# Mutating a minibinder against a glyoxylase-like hydrolase

The target is a glyoxylase-like metal-dependent hydrolase (beta-lactamase superfamily II) from an unclassified Bradyrhizobium.

Target sequence: MKQLRIGEITIDAVIEREGPWRRPRDFFPAYDEGVFGRHLPTMEPEVFDAARGMMVITYQTFVVRTPRYTILVDTCTGEDKGHPPPFDFPGKERWRNELFALGIGFEQIDYVFCTHLHIDHTGWNTSLRDGRWVPTFPNAKYVFQG

Starting binder: GFDFEKARGMSDEEFADEAEKQAEESGNPFGALLFVIRYAAANPDDSEDIAKKIKKGAEKFIELLDEEEEEEDDDDDDN

Modelled complex:
């Protein structure tokens, strides 16, 4: 996503993972291959990659900047969590590198808003340092969807 | 689910009121932000009507967030 400007706010996406990497059988709780196959012809390429047989899924943080505040919306899966497959993928430093490329350090985050209390929305909230879990964003107020 | 077909029929002020309602239901201003982001995602074209609603909703979010922080700052500075 290119930067979106809405009045006095800007929204950027910082990507942890994107592309056709999620199996339909792993994504849908009551997966039935026959039912899925009947819906295939109506699915958009932005949702399903037919050549690979994979759902297109993105793990991303929205970086929202107002005149006074820098806000993260969701924090993806994070590092060092011991997540099971497929959440233990390589290359998670992409997320950190993209955030830093916006010119934003961890200390500059005023709010972290998590839309869900799931491992793929809260991961970068904490970092492992010297055997201890500490807040990744030391000056941020952490807000969870109630 | 929110009914985004109903949201497209709202006036700009009704849209801003709905954003505020979403913040109240969430117990924090970020409910308004999430509502605006979801509306924008559901309506990706650049029509002037859609852009005005999104702008009004974003302005409401900023207003709500600034109000919450100003109340916090006033409490800290009263002594």
């Amino acid at each position: 996503m290119k930067q979106l400007r809405i009045g006095e706010i800007t929204i950027d996406a910082v990507i942890e993972r994107e592309g056709p990497w999620r199996r339909p059988r792993d994504f849908f709780p009551a997966y039935d291959e026959g039912v899925f196959g009947r819906h295939l012809p109506t699915m958009e390429p932005e949702v399903f990659d037919a050549a690979r047989g994979m759902m297109v899924i993105t793990y991303q943080t929205f970086v929202v900047r107002t005149p006074r505040y820098t806000i993260l919306v969701d924090t993806c899966t994070g590092e060092d969590k011991g997540h099971p497959p497929p959440f233990d993928f390589p290359g998670k430093e992409r997320w950190r590198n993209e955030l830093f490329a916006l010119g934003i350090g961890f200390e500059q985050i005023d709010y972290v808003f998590c839309t869900h209390l799931h491992i793929d929305h809260t991961g970068w909230n904490t970092s492992l340092r010297d055997g201890r879990w500490v807040p990744t964003f030391p000056n941020a107020k952490y807000v969870f969807q109630g | 689910g929110f009914d985004f077909e109903k949201a497209r029929g709202m006036s700009d002020e009704e849209f801003a009121d709905e954003a505020e309602k979403q913040a109240e239901e969430s117990g924090n201003p970020f409910g308004a932000l999430l509502f605006v982001i979801r509306y924008a995602a559901a309506n990706p074209d650049d029509s002037e009507d859609i852009a005005k609603k999104i702008k009004k909703g974003a302005e409401k979010f900023i207003e709500l967030l600034d109000e919450e922080e100003e109340e916090e700052d006033d409490d800290d500075d009263d002594n």

All structures and binding outcomes here come from computation, not measurement.

## Mutant 1: F30L and A58K

Should the binder carry F30L and A58K, its predicted affinity will fall sharply. In the starting design, our first reference, binder Phe30 lies against target Ile71, Tyr111, Phe113 and Val143, and binder Ala58 against target Ile6 and Ile9. The mutant cannot be placed reliably. Losing the ring or forcing a charge among hydrophobic residues could each be responsible.

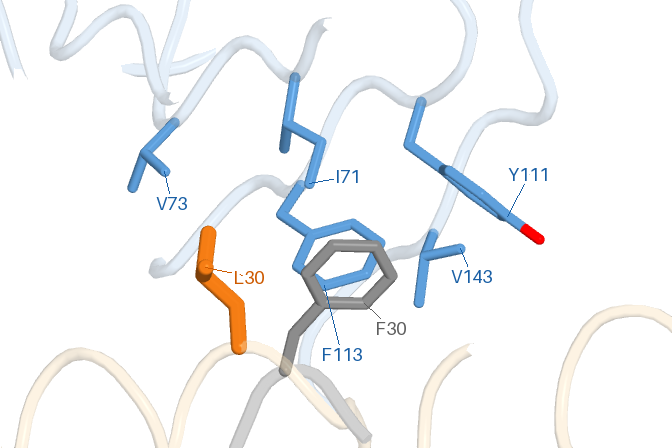
F30L near target Ile71, Tyr111, Phe113 and Val143, with the old side chain gray, the new one orange and target residues blue. These views use one predicted model apiece and draw its polar contacts as dashes; a bond that most other predictions lack is treated as absent in the text.

## Mutant 2: L34S and D73Q

In this binder, L34S and D73Q hardly alter predicted binding, and the reference stands. Binder Leu34 touches target Phe113 and Thr115, whereas the smaller serine reaches only Phe113, suggesting that the Thr115 contact is dispensable. Binder residue 73 has no lasting contact in either form.

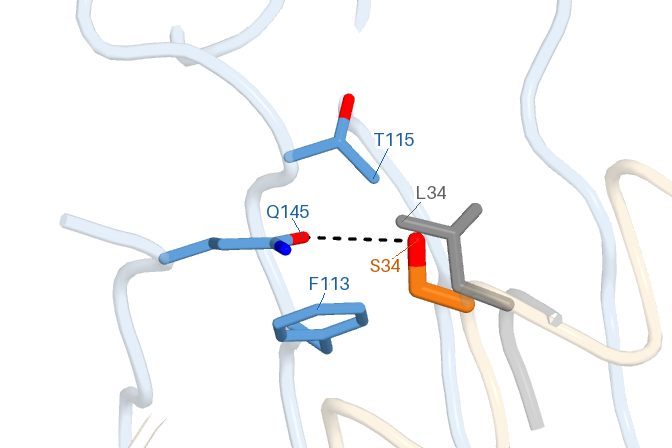
L34S beside target Phe113, Thr115 and Gln145.

## Mutant 3: S26A, N28D and I37L

With S26A, N28D and I37L, affinity will probably stay put, so none is kept. Binder residue 26 stops grazing target Gln145, and Asp28 only brushes target Val143. Binder Leu37 retains target Ile11 and adds Val73, so small losses and gains may cancel.

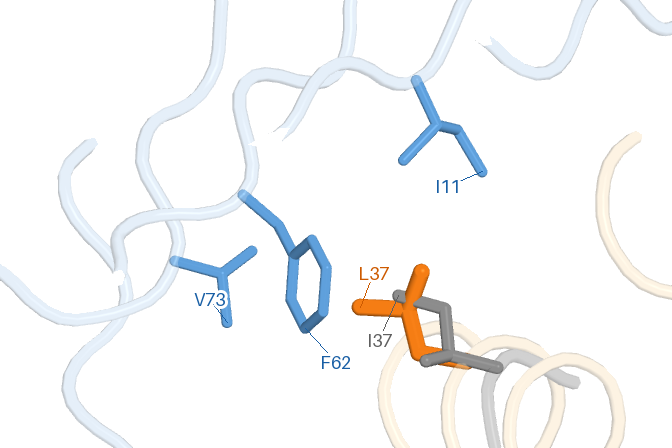
I37L beside target Ile11, Phe62 and Val73.

## Mutant 4: I54A

With I54A, the binder's modelled hold tightens, and this mutant becomes the reference. Binder Ile54 rests on target Ile6; alanine scarcely reaches it, but binder Val36 now makes contact there. Removing a beta-branched side chain may favor the helix or let its neighbor settle closer.

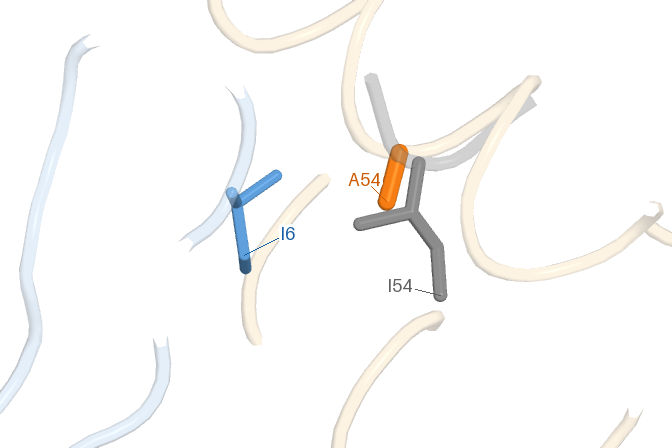
I54A beside target Ile6.

## Mutant 5: I37V and K55M

Should the binder carry I37V and K55M, its computed affinity will fall, so both are dropped. Binder residue 37 trades target Ile11 for Phe62, while residue 55 moves from target Gly7 to Ile6. Binder Val36 and Asn28 lose target Ile6 and Val143 respectively. Either mutation could drive this repacking.

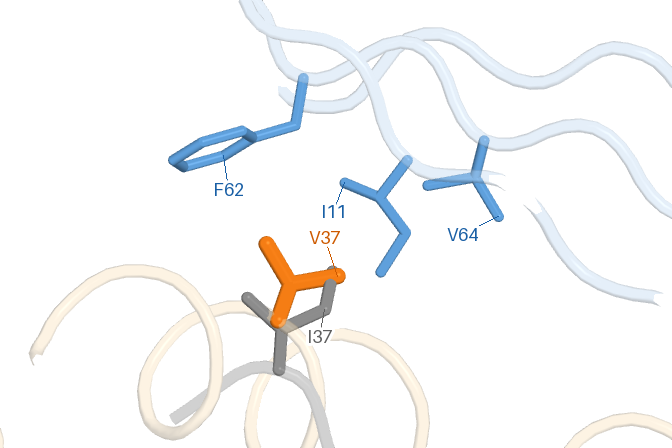
I37V beside target Ile11, Phe62 and Val64.

## Mutant 6: A40L

In this binder, A40L leaves predicted binding about the same and is not kept. Binder Ala40 grazes target Ile6, and leucine packs against it more fully. Ile6 already has other partners, so further covering may add little.

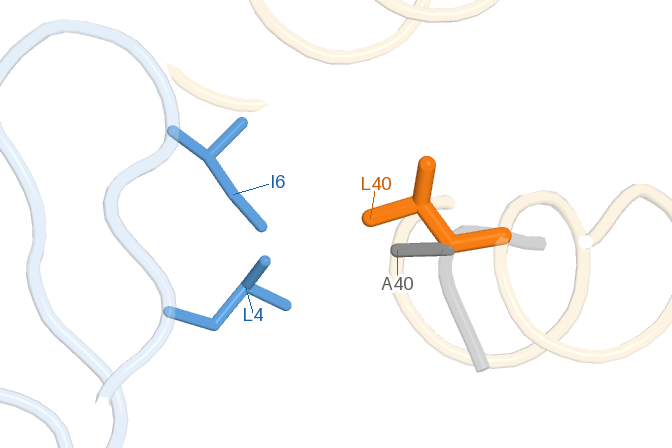
A40L beside target Leu4 and Ile6.

## Mutant 7: K56A

After K56A, affinity is expected to stay put, and the reference is retained. Neither lysine nor alanine at binder position 56 makes a steady contact with the target, which plausibly explains the indifference.

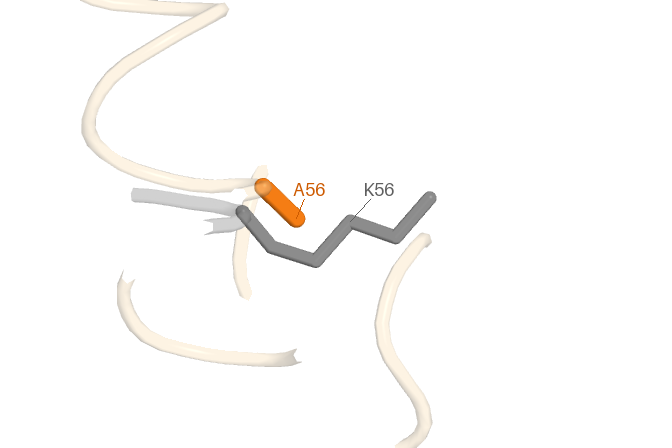
K56A, with no target residue close enough to draw.

## Mutant 8: E68Y and D74K

With E68Y and D74K, the predicted hold tightens, and both join I54A in the reference. Binder Glu68 has no steady partner, but Tyr68 lies against target Tyr111, and binder Ala40 now meets target Ile6. Binder residue 74 remains out of contact. The aromatic pairing is the likelier cause, although the mutations are not tested separately.

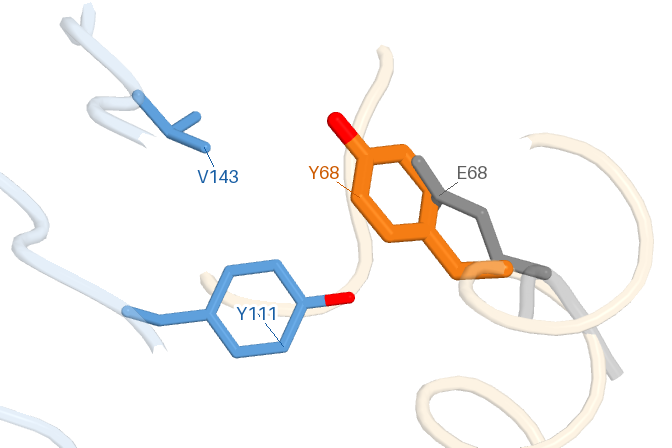
E68Y beside target Tyr111 and Val143.

## Mutant 9: F30Y

Should the binder carry F30Y, its predicted affinity will fall steeply, so phenylalanine stays. Binder Tyr30 keeps target Phe113 but loses Ile71, Tyr111 and Val143, and binder Leu34 comes away from target Phe113. Tyrosine adds only a hydroxyl, which suggests that this hydrophobic patch offers neither room nor a partner for a polar group.

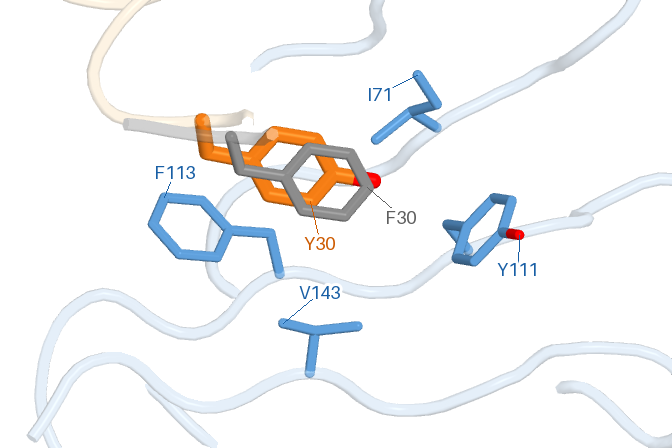
F30Y beside target Ile71, Tyr111, Phe113 and Val143.

## Mutant 10: F30Y and A58F

In this binder, F30Y and A58F greatly reduce predicted binding and are discarded. No dependable model of the complex emerges, so the new contacts are unknown. F30Y is damaging alone, and a large ring at binder position 58, where alanine meets target Ile6 and Ile9, does not rescue it.

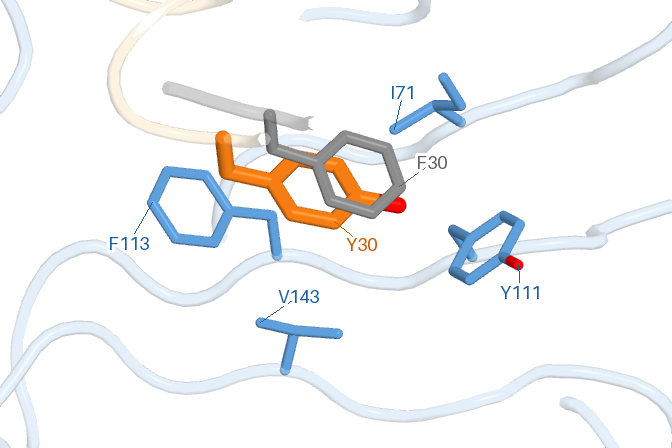
F30Y with target Ile71, Tyr111, Phe113 and Val143.

## Mutant 11: K55Y, A58F and Y68I

Given K55Y, A58F and Y68I, affinity is expected to decrease greatly, and the reference stands. Binder Tyr55 adds target Ile6 to Gly7, and Phe58 adds target Ile11 to Ile6 and Ile9. Yet binder Val36 and Ile37 lose target Ile6 and Ile11, so the rings may merely displace existing partners. Binder Ile68 also gives up the contact with target Tyr111.

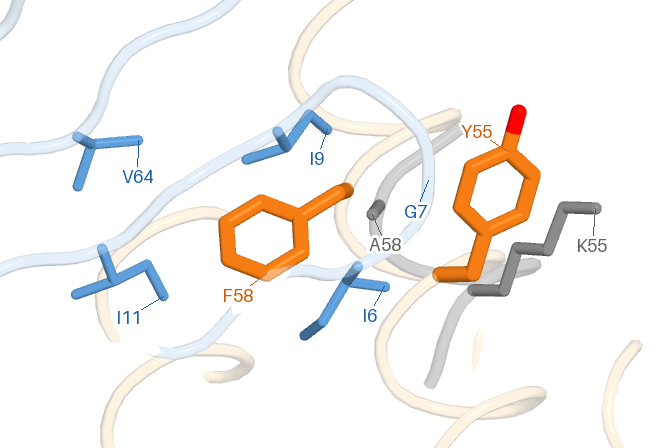
A58F and K55Y beside target Ile6, Gly7, Ile9 and Ile11.

## Mutant 12: Y39F, E69H and D77A

With Y39F, E69H and D77A, the computed hold tightens, and all three enter the reference. Like glutamate, binder His69 touches target Tyr69 and hydrogen-bonds to target Tyr111, but it lacks the salt bridge to target Lys141. Binder residues 39 and 77 have no steady contact before or after. The contacts do not explain this gain.

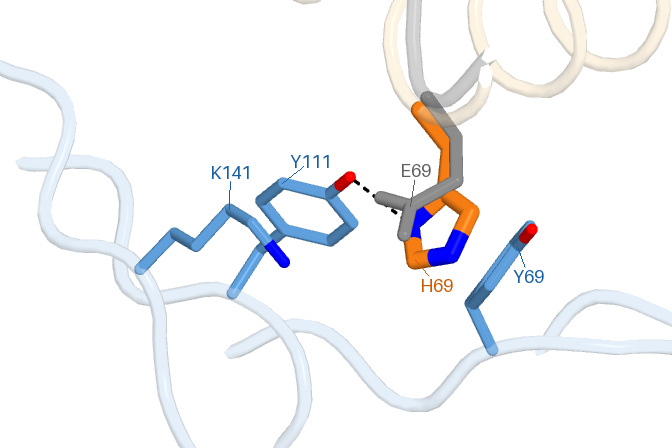
E69H beside target Tyr69, Tyr111 and Lys141.

## Mutant 13: N28I and Y68I

Should the binder carry N28I and Y68I, its predicted affinity will plunge, so neither is kept. In the reference, binder Asn28 meets target Val143 and binder Tyr68 meets target Tyr111; the mutant's placement is uncertain. Isoleucine may distort the loop at 28, substitute poorly for the ring at 68, or both.

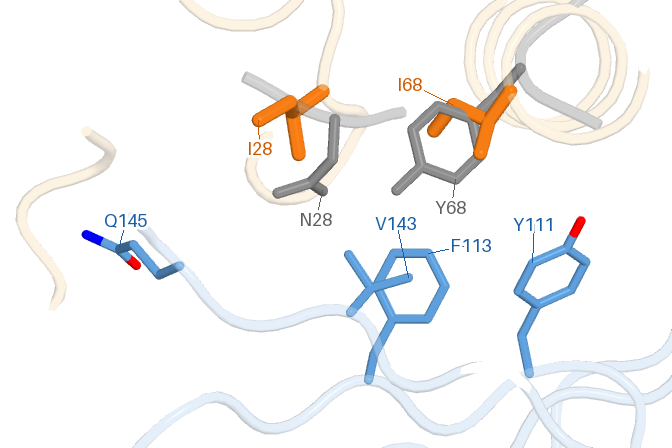
N28I and Y68I beside target Tyr111, Phe113, Val143 and Gln145.

## Mutant 14: A54L

In this binder, A54L makes little difference to modelled binding, and alanine stays. Both side chains only skim target Ile6, although binder Lys55 now loses target Gly7. Since leucine is as large as the original isoleucine, the benefit of I54A probably reflects shape or helix preference more than size.

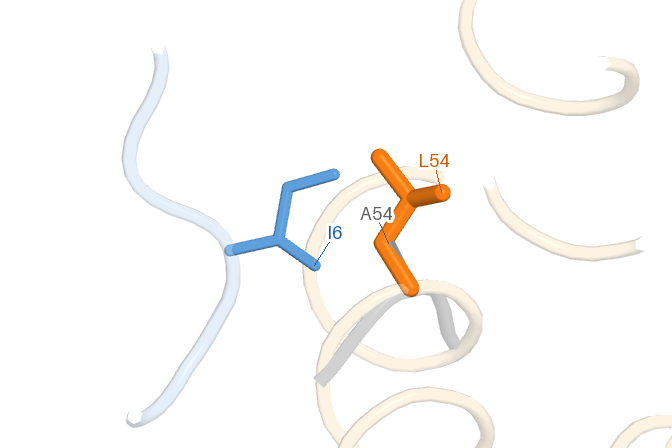
A54L beside target Ile6.

## Mutant 15: I37L, A40L and A51L

After I37L, A40L and A51L, predicted affinity stays put, as does the reference. Binder Leu37 adds target Val73 to Ile11, while Leu40 presses on target Ile6 and Leu51 brushes it. Binder Ala54 also gains that contact, but Val36 and Ala58 lose it. The added bulk seems only to redistribute packing.

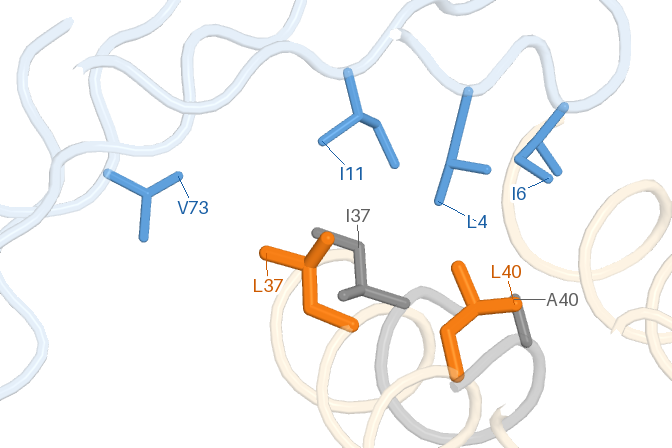
I37L and A40L beside target Leu4, Ile6, Ile11 and Val73.

## Mutant 16: F35Y, Y68E and H69E

With F35Y, Y68E and H69E, the modelled hold loosens, and the mutant is set aside. Binder Glu69 restores the salt bridge to target Lys141, but Glu68 loses target Tyr111. Binder residue 35 stays out of contact. This fits a preference for the aromatic contact over the salt bridge, without isolating either.

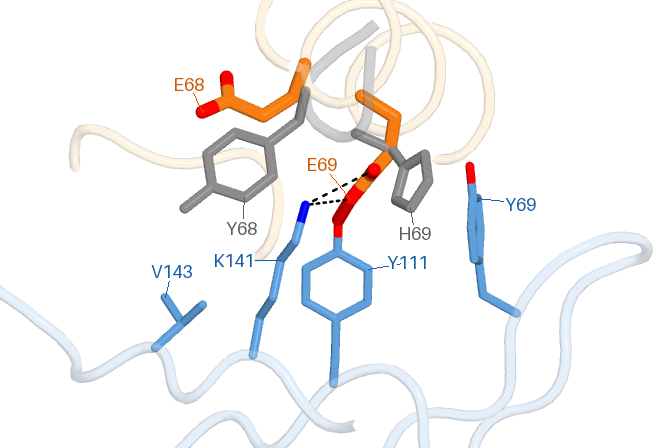
H69E and Y68E beside target Tyr69, Tyr111, Lys141 and Val143.

## Mutant 17: L33F and K55E

Should the binder carry L33F and K55E, its computed affinity will fall far below the reference, so both are rejected. Binder Phe33 reaches target Ile9 and Ile11 as well as Val64, and residue 55 moves from target Gly7 to Ile9. The whole binder shifts, and its Phe30 loses target Ile71 and Tyr111. The larger ring may lever it out of place, though the charge reversal could contribute.

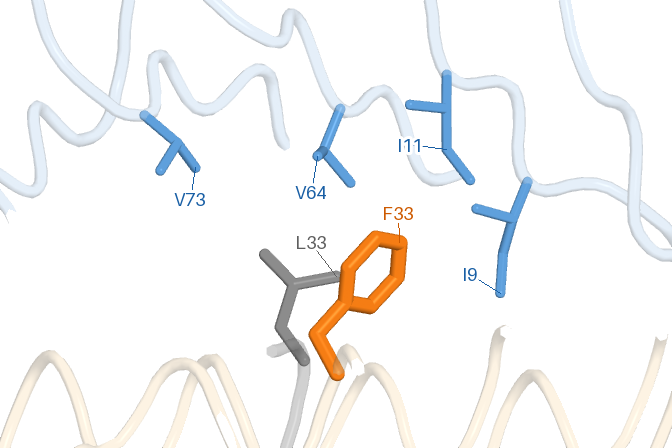
L33F beside target Ile9, Ile11, Val64 and Val73.

## Mutant 18: L34I and K55R

In this binder, L34I and K55R leave predicted binding much as it is and are not adopted. Binder Ile34 keeps target Phe113 and exchanges target Thr115 for target Leu40. Binder Arg55, like lysine, lies against target Gly7. Both mutations conserve side-chain character, which probably explains their tolerance.

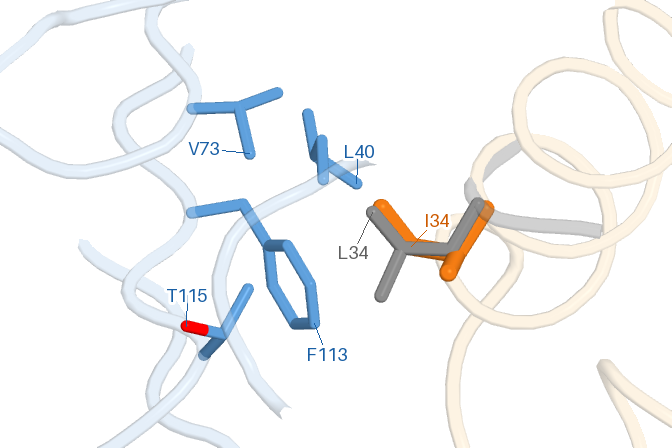
L34I beside target Leu40, Val73, Phe113 and Thr115.

## The resulting design

The best design is mutant 12, which carries Y39F, I54A, E68Y, E69H, D74K and D77A. It is predicted to bind far better than the starting design, with a confidently modelled interface.

Final binder: GFDFEKARGMSDEEFADEAEKQAEESGNPFGALLFVIRFAAANPDDSEDIAKKAKKGAEKFIELLDEYHEEEDKDDADN

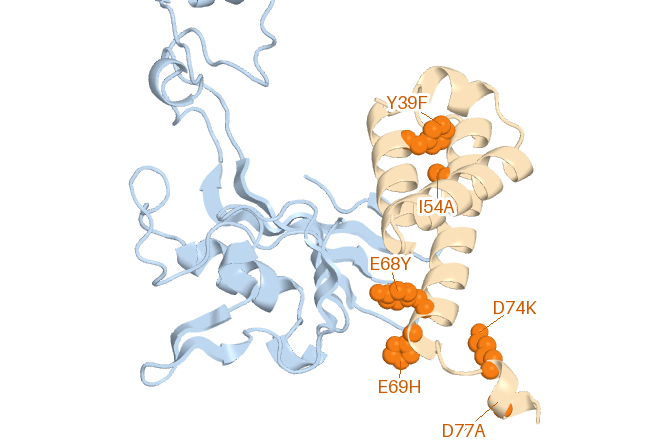
The final complex, with the target pale blue, the binder pale orange and side chains that differ from the start as orange spheres.

## What this target wants

The predictions favor two binder helices laying hydrophobic side chains across the target's strands. The clearest requirement is binder Phe30, against target Ile71, Tyr111, Phe113 and Val143. Nearby, binder Leu33 covers target Val64, and isoleucine or leucine at 37 covers target Ile11, while position 34 is more forgiving. Binder Phe61, Ile62 and Leu65 extend the packing and Asp66 pairs with target Arg68, though these positions are untested.

Alanine or leucine is favored over isoleucine at binder position 54. Evidence from combined mutations also points to a small residue at 58, lysine or arginine at 55, and tyrosine at 68 against target Tyr111, with histidine at 69 keeping the hydrogen bond to that same residue.

The predictions argue against a hydroxyl on the binder's Phe30 ring and, less directly, against extra bulk at 33 or 58 and removal of the ring at 68. More packing around target Ile6 brings no expected benefit by itself, so each new contact should be weighed against those it displaces.